Antibody Fv designs against an Actinomycetes DUF2188 domain-containing protein

This site asks a binder to cover hydrophobic side chains and exposed strand backbone while accommodating charges of both signs around them. It spans a helix and neighboring strands of a DUF2188 domain-containing protein from Actinomycetes. All structures and binding effects here are computed, not measured.

Target sequence: MPGRPDPAGTSEGPAGGAAADAPWTWRYETADGHVTGHSETFDSQSDAETWLGTEFEDLLEHGVDKVTLLEGERVAYGMSLHES

Starting Fv: VH: QVQLQESGAELMKPGASVKLSCKTSGYTFTKYFIEWLKQRPGHGLEWVGEITPKNGLTKYNEKFKGRATFTADTSSNMAYMQLSSLTTEDSAIYYCARAEIDSIRGMDYWGQGTSVTVSS VL: DIVMTQSPSSLSVSAGEKVTLSCKSSQSLLLFVKNLNFLAWYQQKPGQAPKLLIYGASTRYSGVPDRFTGSGSGTDFTLTISSVQAEDLAVYYCQNYHDTPYTFGAGTKLELK

Here is the predicted structure of the unmutated complex.
């Protein structure tokens, strides 16, 4: 399953802090650091993480090596999809 | 050598504002979060929040929202925390620490701490 | 907020003894997809900043002596010091770093007899 393209109309990410709830997304990356796409949006970190648990094998098969969890534009963390 | 050097002790009055600094060296500043922590004597550690120096985005503990403000200057490798409307409950040691953005690790280097005393 | 509960609050032991410190979180810190726990342990000696000992519940940070062992998963975590040394006099904190706000336990104070 290919990575999702960036959703249209998401360029208005929050400037940080308290203004509005930002959606949670995964950013897809190759081992050399190239961004290849983004997931759909999620209402919570937990939802994003649960979704990743069901999708990570498909992401690996489609060339995604690393994912970065975002709250809007803020990075929460990044991790490799490969074993240790 | 990785180093986070914090500014010196502050003696403050209630209602004032204080700005603390954290000078970093020995590593790539934009690859790490800067975390701010509060430690009151006998009360353990409390997370104030974090800044992502590369883009200036912040996340605050709700307990400090509206009073704490983080900034970072990537040209000087400096991070700052301003805390306003001080009360005696703000008397504490404040730490800056780093956490690597692209890994799932804890806060591996800490500053030496800045003592803030708020007294009437 | 995730509450981190540490026990005991303090203990006093002789050098060379094995000690076990408990940390419990009010919610799971486990990321199932990688079997990773967002749990860290810190040591704070008197007058010093905390130092990272363990991350990922069980991974020893560089330079940490192998007498320090982290274990547990989900909501129940343990720090074991296999043979306490004089320099281990400190307060030990566990930390949630999964959900913001990141939260710490109240600490376990280790004293040597």
């Amino acid at each position: 399953m290919p990575g999702r393209p960036d959703p249209a109309g998401t360029s208005e990410g929050p400037a940080g802090g308290a203004a509005a709830d930002a959606p949670w997304t995964w950013r897809y990356e190759t081992a050399d650091g190239h961004v290849t796409g983004h997931s759909e949006t999620f209402d919570s970190q937990s939802d994003a993480e649960t979704w990743l648990g069901t999708e990570f094998e498909d992401l690996l098969e489609h060339g995604v090596d690393k994912v970065t969890l975002l709250e809007g534009e803020r990075v929460a963390y990044g991790m490799s999809l490969h074993e240790s | 050598q990785v180093q986070l050097q914090e500014s010196g002790a502050e003696l403050m009055k209630p209602g004032a504002s204080v700005k603390l600094s954290c000078k970093t060296s020995g590593y790539t500043f934009t690859k790490y979060f800067i975390e701010w922590l509060k430690q009151r004597p006998g009360h353990g550690l409390e997370w104030v929040g974090e800044i992502t120096p590369k883009n200036g985005l912040t996340k605050y503990n709700e307990k400090f929202k509206g009073r704490a403000t983080f900034t970072a200057d990537t040209s000087s490798n400096m991070a700052y925390m301003q805390l306003s409307s001080l009360t005696t409950e703000d008397s504490a040691i404040y730490y800056c620490a780093r956490a690597e953005i692209d890994s799932i690790r804890g806060m591996d280097y800490w500053g030496q701490g800045t003592s803030v005393t708020v007294s009437s | 907020d995730i509450v981190m509960t540490q026990s005991p609050s303090s203990l006093s032991v002789s050098a060379g003894e094995k000690v076990t410190l408990s940390c419990k979180s009010s919610q799971s810190l486990l990321l199932f997809v990688k079997n990773l726990n967002f749990l860290a342990w810190y040591q704070q000696k008197p007058g010093q900043a905390p130092k990272l000992l363990i991350y990922g519940a069980s991974t020893r940070y560089s330079g940490v002596p192998d007498r320090f062992t982290g274990s547990g998963s989900g909501t129940d975590f343990t720090l074991t010091i296999s043979s306490v040394q004089a320099e281990d006099l400190a307060v030990y904190y566990c930390q949630n770093y999964h959900d913001t706000p990141y939260t710490f336990g109240a600490g376990t104070k280790l004293e040597l007899k």

Numbering is sequential along each chain. Binder residues are marked VH or VL, and all others belong to the target. At the start, VH meets K66 and the stretch from E71 to M79. VL covers the helix face from Q45 to F56 and reaches across to Y77, M79, S80 and H82. Each variant is made from, and compared with, the best design so far, called the incumbent.

Variant 1. Following VL Y102F, the Fv is predicted to bind the target more strongly. The mutation removes a hydroxyl in CDR-L3, but neither ring makes a steady contact with the target, so the contacts do not explain the gain. VL F102 is carried forward.

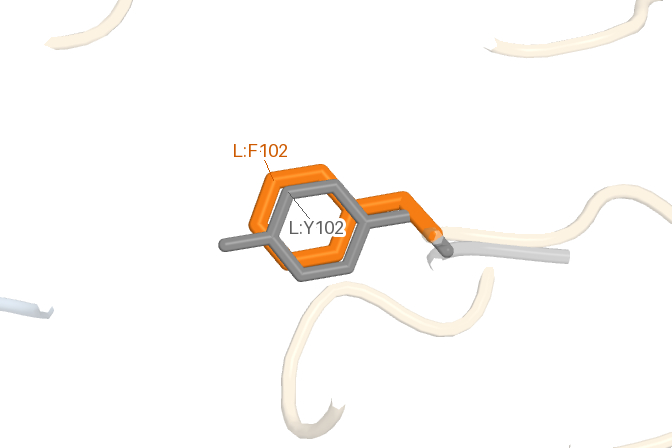
VL Y102F, with the old side chain gray and the new one orange; target residues, blue in these close-ups, are too distant to be drawn here. Dashes in these pictures mark polar contacts in a single prediction; some don't hold up in repeat predictions, and the text doesn't count them.

Variant 2. In terms of predicted binding, VH K59R + VL K34R + VL H98R is a large step backward from the incumbent. VH K59 in CDR-H2 forms a salt bridge with E71, close to the positive R74. VL K34 in CDR-L1 packs against F56 and M79 and hydrogen-bonds to the backbone of S80 and H82, while VL H98 in CDR-L3 hydrogen-bonds to Q45 and E49. With the arginines, no reliable binding mode emerges. Their bulkier ends may not fit these polar sites, but no single mutation can be blamed. The incumbent stays.

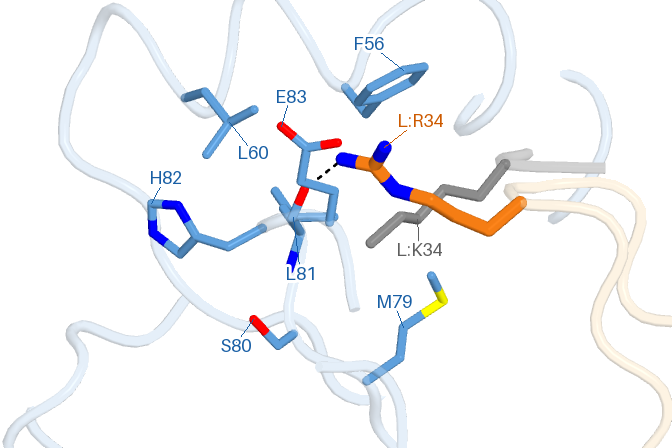
VL K34R with target F56, M79, S80, L81 and H82.

Variant 3. In this Fv, VH L57K + VL D99I boosts predicted binding. In CDR-H2, VH K57 keeps the leucine's packing against E73 and R74 and adds a salt bridge with E73. Nearby, VH N55 gains a hydrogen bond to the E73 backbone. In CDR-L3, VL I99 packs against Q45, which the aspartate only grazes. Both the new charge pair and the added packing plausibly help, though their shares are unknown. This becomes the incumbent.

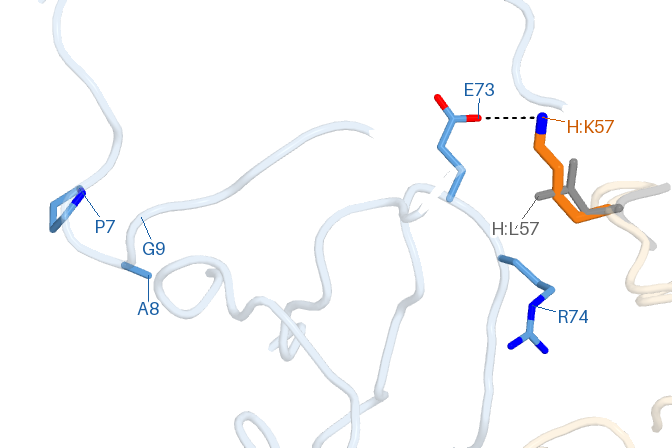
VH L57K with target E73 and R74.

Variant 4. With VL Y61Q present, the Fv's grip on the target is expected to stay about the same. Neither residue at this CDR-L2 position makes a lasting target contact, which fits a neutral result. The mutation is not kept.

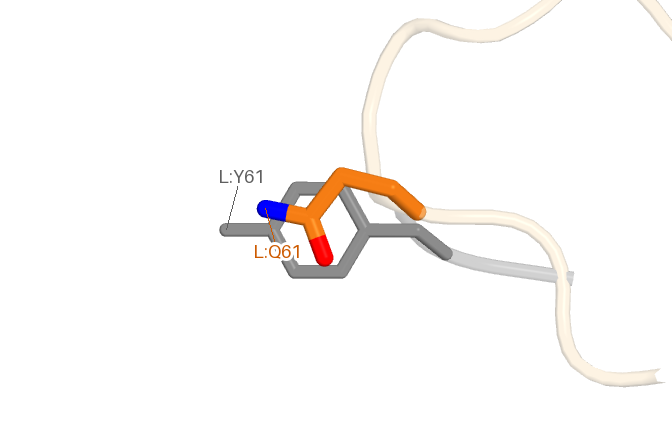
VL Y61Q, with no target residue near enough to be drawn.

Variant 5. Carrying VH D102L + VL V33L + VL H98Q, the Fv is severely impaired in modelled binding relative to the incumbent. Leucine cannot supply the salt bridge between VH D102 in CDR-H3 and K66. VL V33 in CDR-L1 sits against L52, F56 and M79, where a longer side chain may crowd, and glutamine may not reproduce the fit of VL H98 against E49. The complex has no dependable pose in which to check these ideas, and the mutations are dropped.

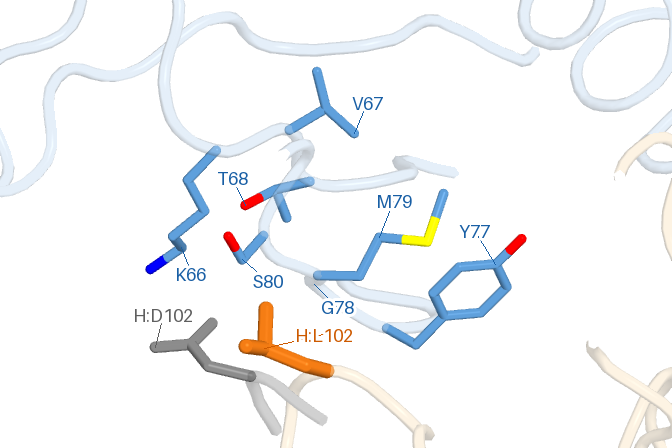
VH D102L, laid onto the earlier design's pose, with target K66, G78 and M79.

Variant 6. VH T52R + VH S103P + VL F38L, applied to the incumbent, yields a far looser predicted binder. VH T52 in CDR-H2 only brushes V75, VH S103 in CDR-H3 makes a backbone hydrogen bond with G78, and VL F38 in CDR-L1 packs against Y77. The variant finds no convincing placement. Proline lacks an amide hydrogen and restricts the loop, so it could disturb the G78 pairing, but the bulky arginine or the lost ring could also be responsible. None is kept.

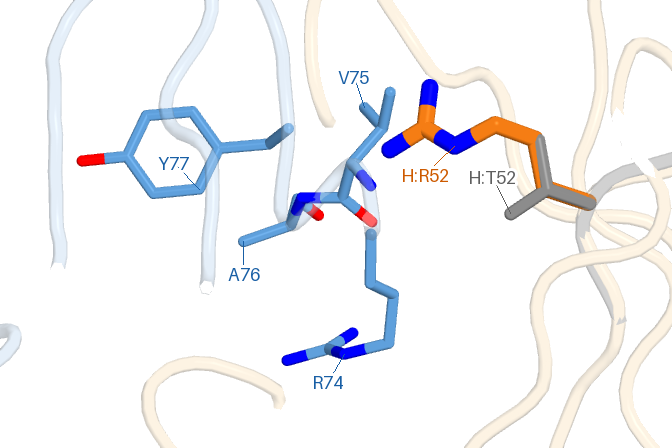
VH T52R, laid onto the earlier design's pose, with target R74, V75 and A76.

Variant 7. Following VH F33M + VH I101V + VL I99V, the Fv is predicted to bind much more weakly. In CDR-H1, the packing of VH F33 on V75 gives way to glancing methionine contacts with V75 and A76. VL V99 scarcely reaches Q45, and VH D102 stops packing against K66. In CDR-H3, VH V101 keeps the backbone bond to G78 and picks up packing on V75. Thinner packing elsewhere probably outweighs that addition, and the incumbent stands.

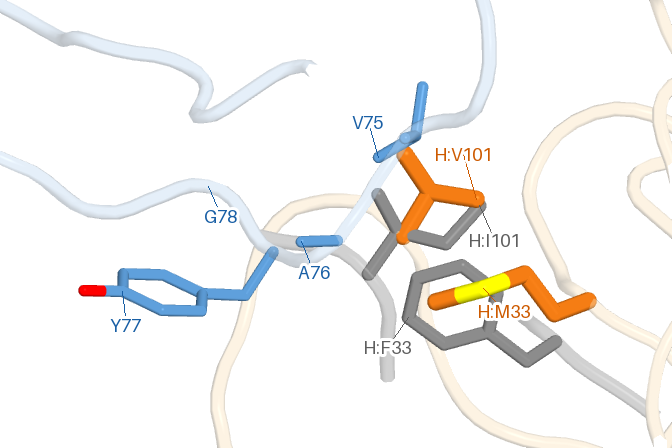
VH I101V and VH F33M with target V75, A76, Y77 and G78.

Variant 8. For computed binding, VH E50M + VH S103T + VL H98K is a step back from the incumbent. In CDR-H2, methionine gives up the salt bridge of VH E50 with R74, and VH T103 loses the backbone bond to G78. VL K98 keeps the backbone bond to Q45 and trades the histidine's hydrogen bond and packing on E49 for a salt bridge, while VL K34 gains packing on F56. The new contacts apparently do not repay the lost ones, so the set is dropped.

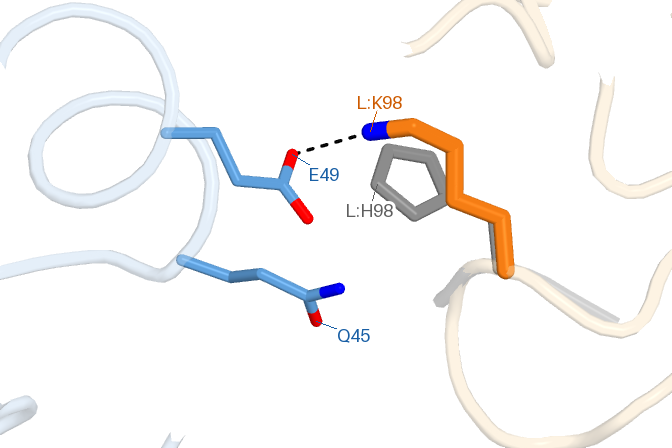
VL H98K with target Q45 and E49.

Variant 9. In this Fv, VH K59R + VL F38L sharply reduces predicted binding. The arginine replaces the lysine that pairs with E71 beside R74, the leucine replaces the ring on Y77, and no trustworthy pose results. Each mutation has appeared in an earlier losing set, but neither is tested alone, so either or both may be harmful. The incumbent is unchanged.

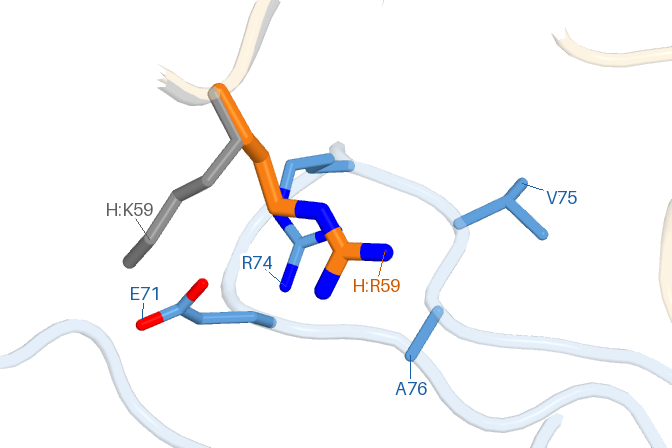
VH K59R, laid onto the earlier design's pose, with target E71 and R74.

Variant 10. Provided VH I104L + VL F32P + VL F38M is present, the Fv's hold on the target is predicted to tighten. VH L104 in CDR-H3 packs against Y77 and M79, as the isoleucine does. In CDR-L1, VL P32 lightly touches E49, where the phenylalanine has no steady contact. VL M38 only skims Y77, but VL L31 now packs there, and VH D102 gains packing on G78. The loops may settle more closely around the strand, and a ring at VL 38 is evidently dispensable in this setting. All three mutations enter the incumbent, with no way to divide the credit.

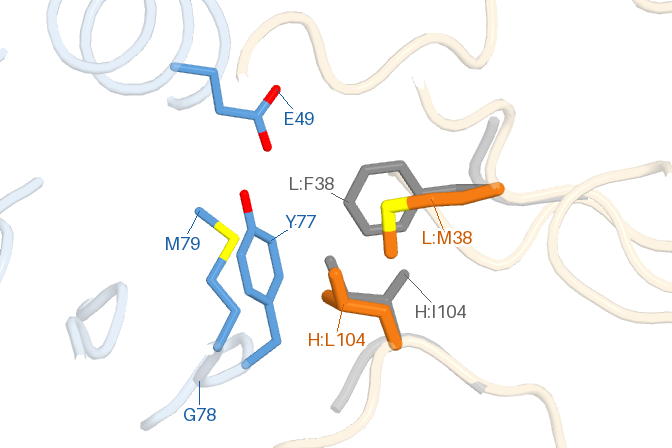
VH I104L and VL F38M with target E49, Y77, G78 and M79.

Variant 11. Carrying VH F33E, the Fv is greatly impaired in predicted binding compared with the incumbent. This mutation alone, replacing the ring on V75, leaves the complex without a reliable pose. A carboxylate is a poor partner for valine, though the loss of the ring may matter as much as the charge. VH F33 stays.

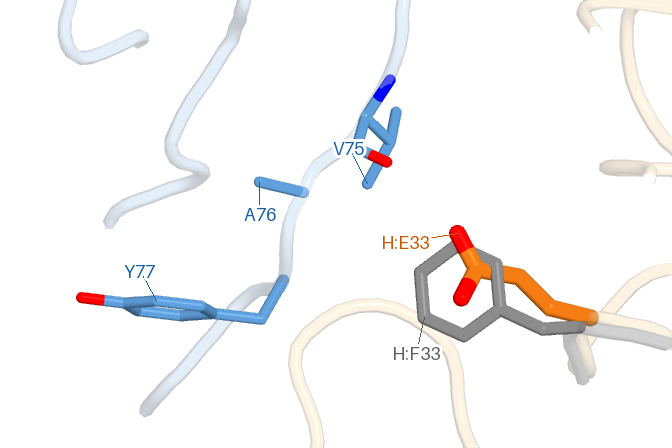
VH F33E, laid onto the earlier design's pose, with target V75, A76 and Y77.

Variant 12. VH F33L, applied to the incumbent, gives a much looser binder in the prediction. Leucine keeps the position hydrophobic, yet again no credible binding mode appears. Taken with the glutamate result, this suggests that the contact with V75 depends on the size and flat shape of phenylalanine. The mutation is dropped.

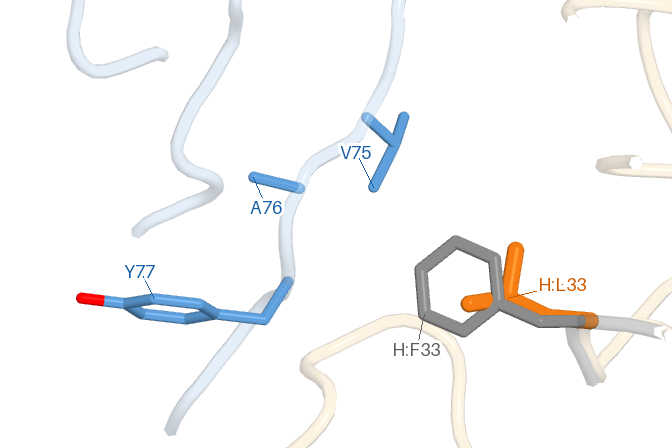
VH F33L, laid onto the earlier design's pose, with target V75, A76 and Y77.

Variant 13. Following VH K59G + VH L104V, the Fv is expected to bind far more weakly. Glycine removes the side chain that pairs with E71 and packs on R74, and valine has less reach toward Y77 and M79. Either loss could explain why the placement becomes uncertain. Neither mutation is kept.

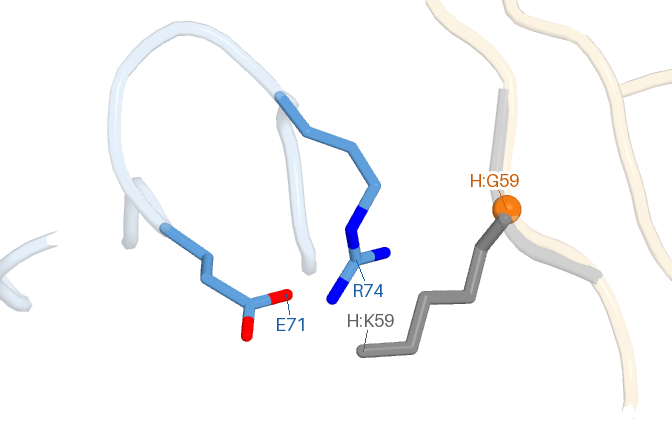
VH K59G, laid onto the earlier design's pose, with target E71 and R74.

Variant 14. In terms of modelled binding, VH K57R + VH L104W + VL I99L falls far behind the incumbent. Arginine keeps the charge facing E73, and leucine keeps a hydrophobic group by Q45, but tryptophan adds considerable bulk against Y77 and M79. Crowding there is plausible, although without a dependable pose the cause remains open. The incumbent stands.

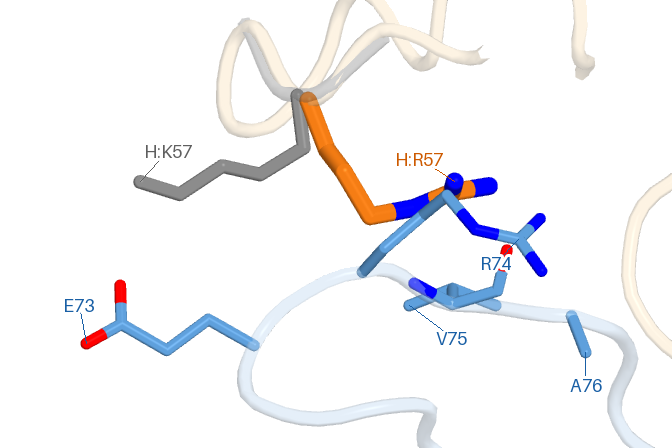
VH K57R, laid onto the earlier design's pose, with target E73 and R74.

Variant 15. In this Fv, VH I101N reduces predicted binding. The backbone hydrogen bond to G78 survives, and VH F33 even gains packing on A76, so the contacts do not account for the decline. A β-branched hydrophobic residue may support the loop better than asparagine does. VH I101 is retained.

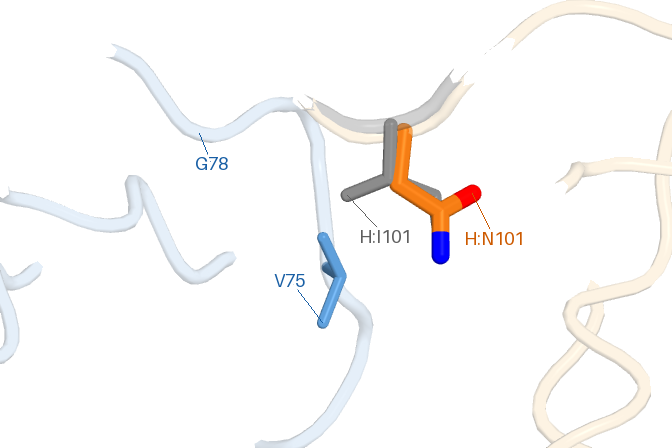
VH I101N with target V75 and G78.

Variant 16. With VH F33W + VL P32Q + VL I99K present, the Fv's hold is predicted to loosen greatly. The mutations enlarge the ring on V75, remove the proline near E49 and put a charge where isoleucine packs on Q45. No convincing pose emerges. The result fits a strict shape requirement at VH 33 but does not isolate tryptophan, and the set is dropped.

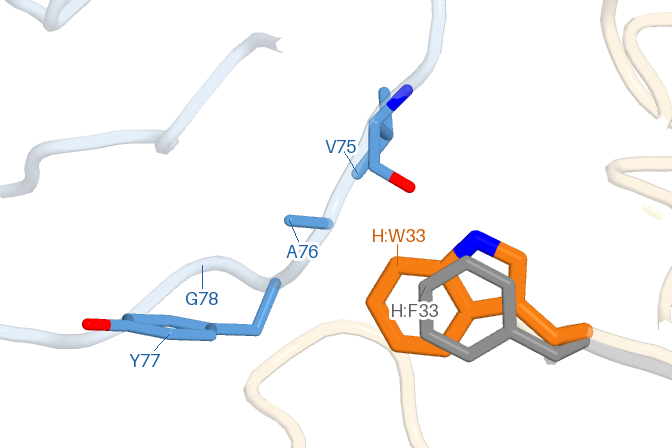
VH F33W, laid onto the earlier design's pose, with target V75, A76 and Y77.

The best design overall is variant 10, which carries VH L57K + VH I104L + VL F32P + VL F38M + VL D99I + VL Y102F. Its predicted binding is far better than that of the starting Fv, and its interface is modelled with confidence.

Final Fv: VH: QVQLQESGAELMKPGASVKLSCKTSGYTFTKYFIEWLKQRPGHGLEWVGEITPKNGKTKYNEKFKGRATFTADTSSNMAYMQLSSLTTEDSAIYYCARAEIDSLRGMDYWGQGTSVTVSS VL: DIVMTQSPSSLSVSAGEKVTLSCKSSQSLLLPVKNLNMLAWYQQKPGQAPKLLIYGASTRYSGVPDRFTGSGSGTDFTLTISSVQAEDLAVYYCQNYHITPFTFGAGTKLELK

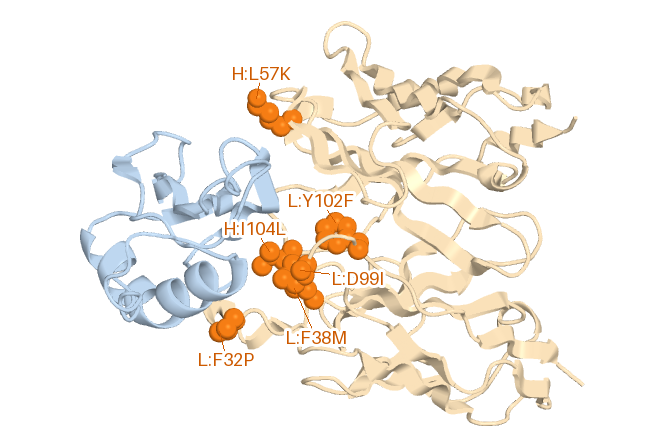
The whole final complex, with the target pale blue, the binder pale orange and the side chains that differ from the start as orange spheres.

For this target, the predictions favor hydrophobic side chains of well-matched shape over the strand, flanked by complementary charges. The clearest preferences are phenylalanine at VH 33 against V75, and isoleucine over asparagine at VH 101, where the backbone pairs with G78. The best design also covers Y77 and M79 with VH L104 and VL L31, the helix face at L52 and F56 with VL V33, and Q45 with VL I99. VL F102 helps without steadily touching the target.

Among polar contacts, the predictions favor lysines at VH 57 and VH 59 for E73 and E71, and acids at VH 50 and VH 102 for R74 and K66. They also favor keeping the hydrogen bonds from VL H98 to Q45 and E49, and from VL K34 to the backbone of S80 and H82. These preferences rest on combined mutations and are less certain.

The predictions argue most directly against glutamate or leucine at VH 33 and asparagine at VH 101. More tentatively, they argue against swapping interface lysines for arginine, removing salt bridges, altering VH S103 beside G78, or changing the size of VH L104.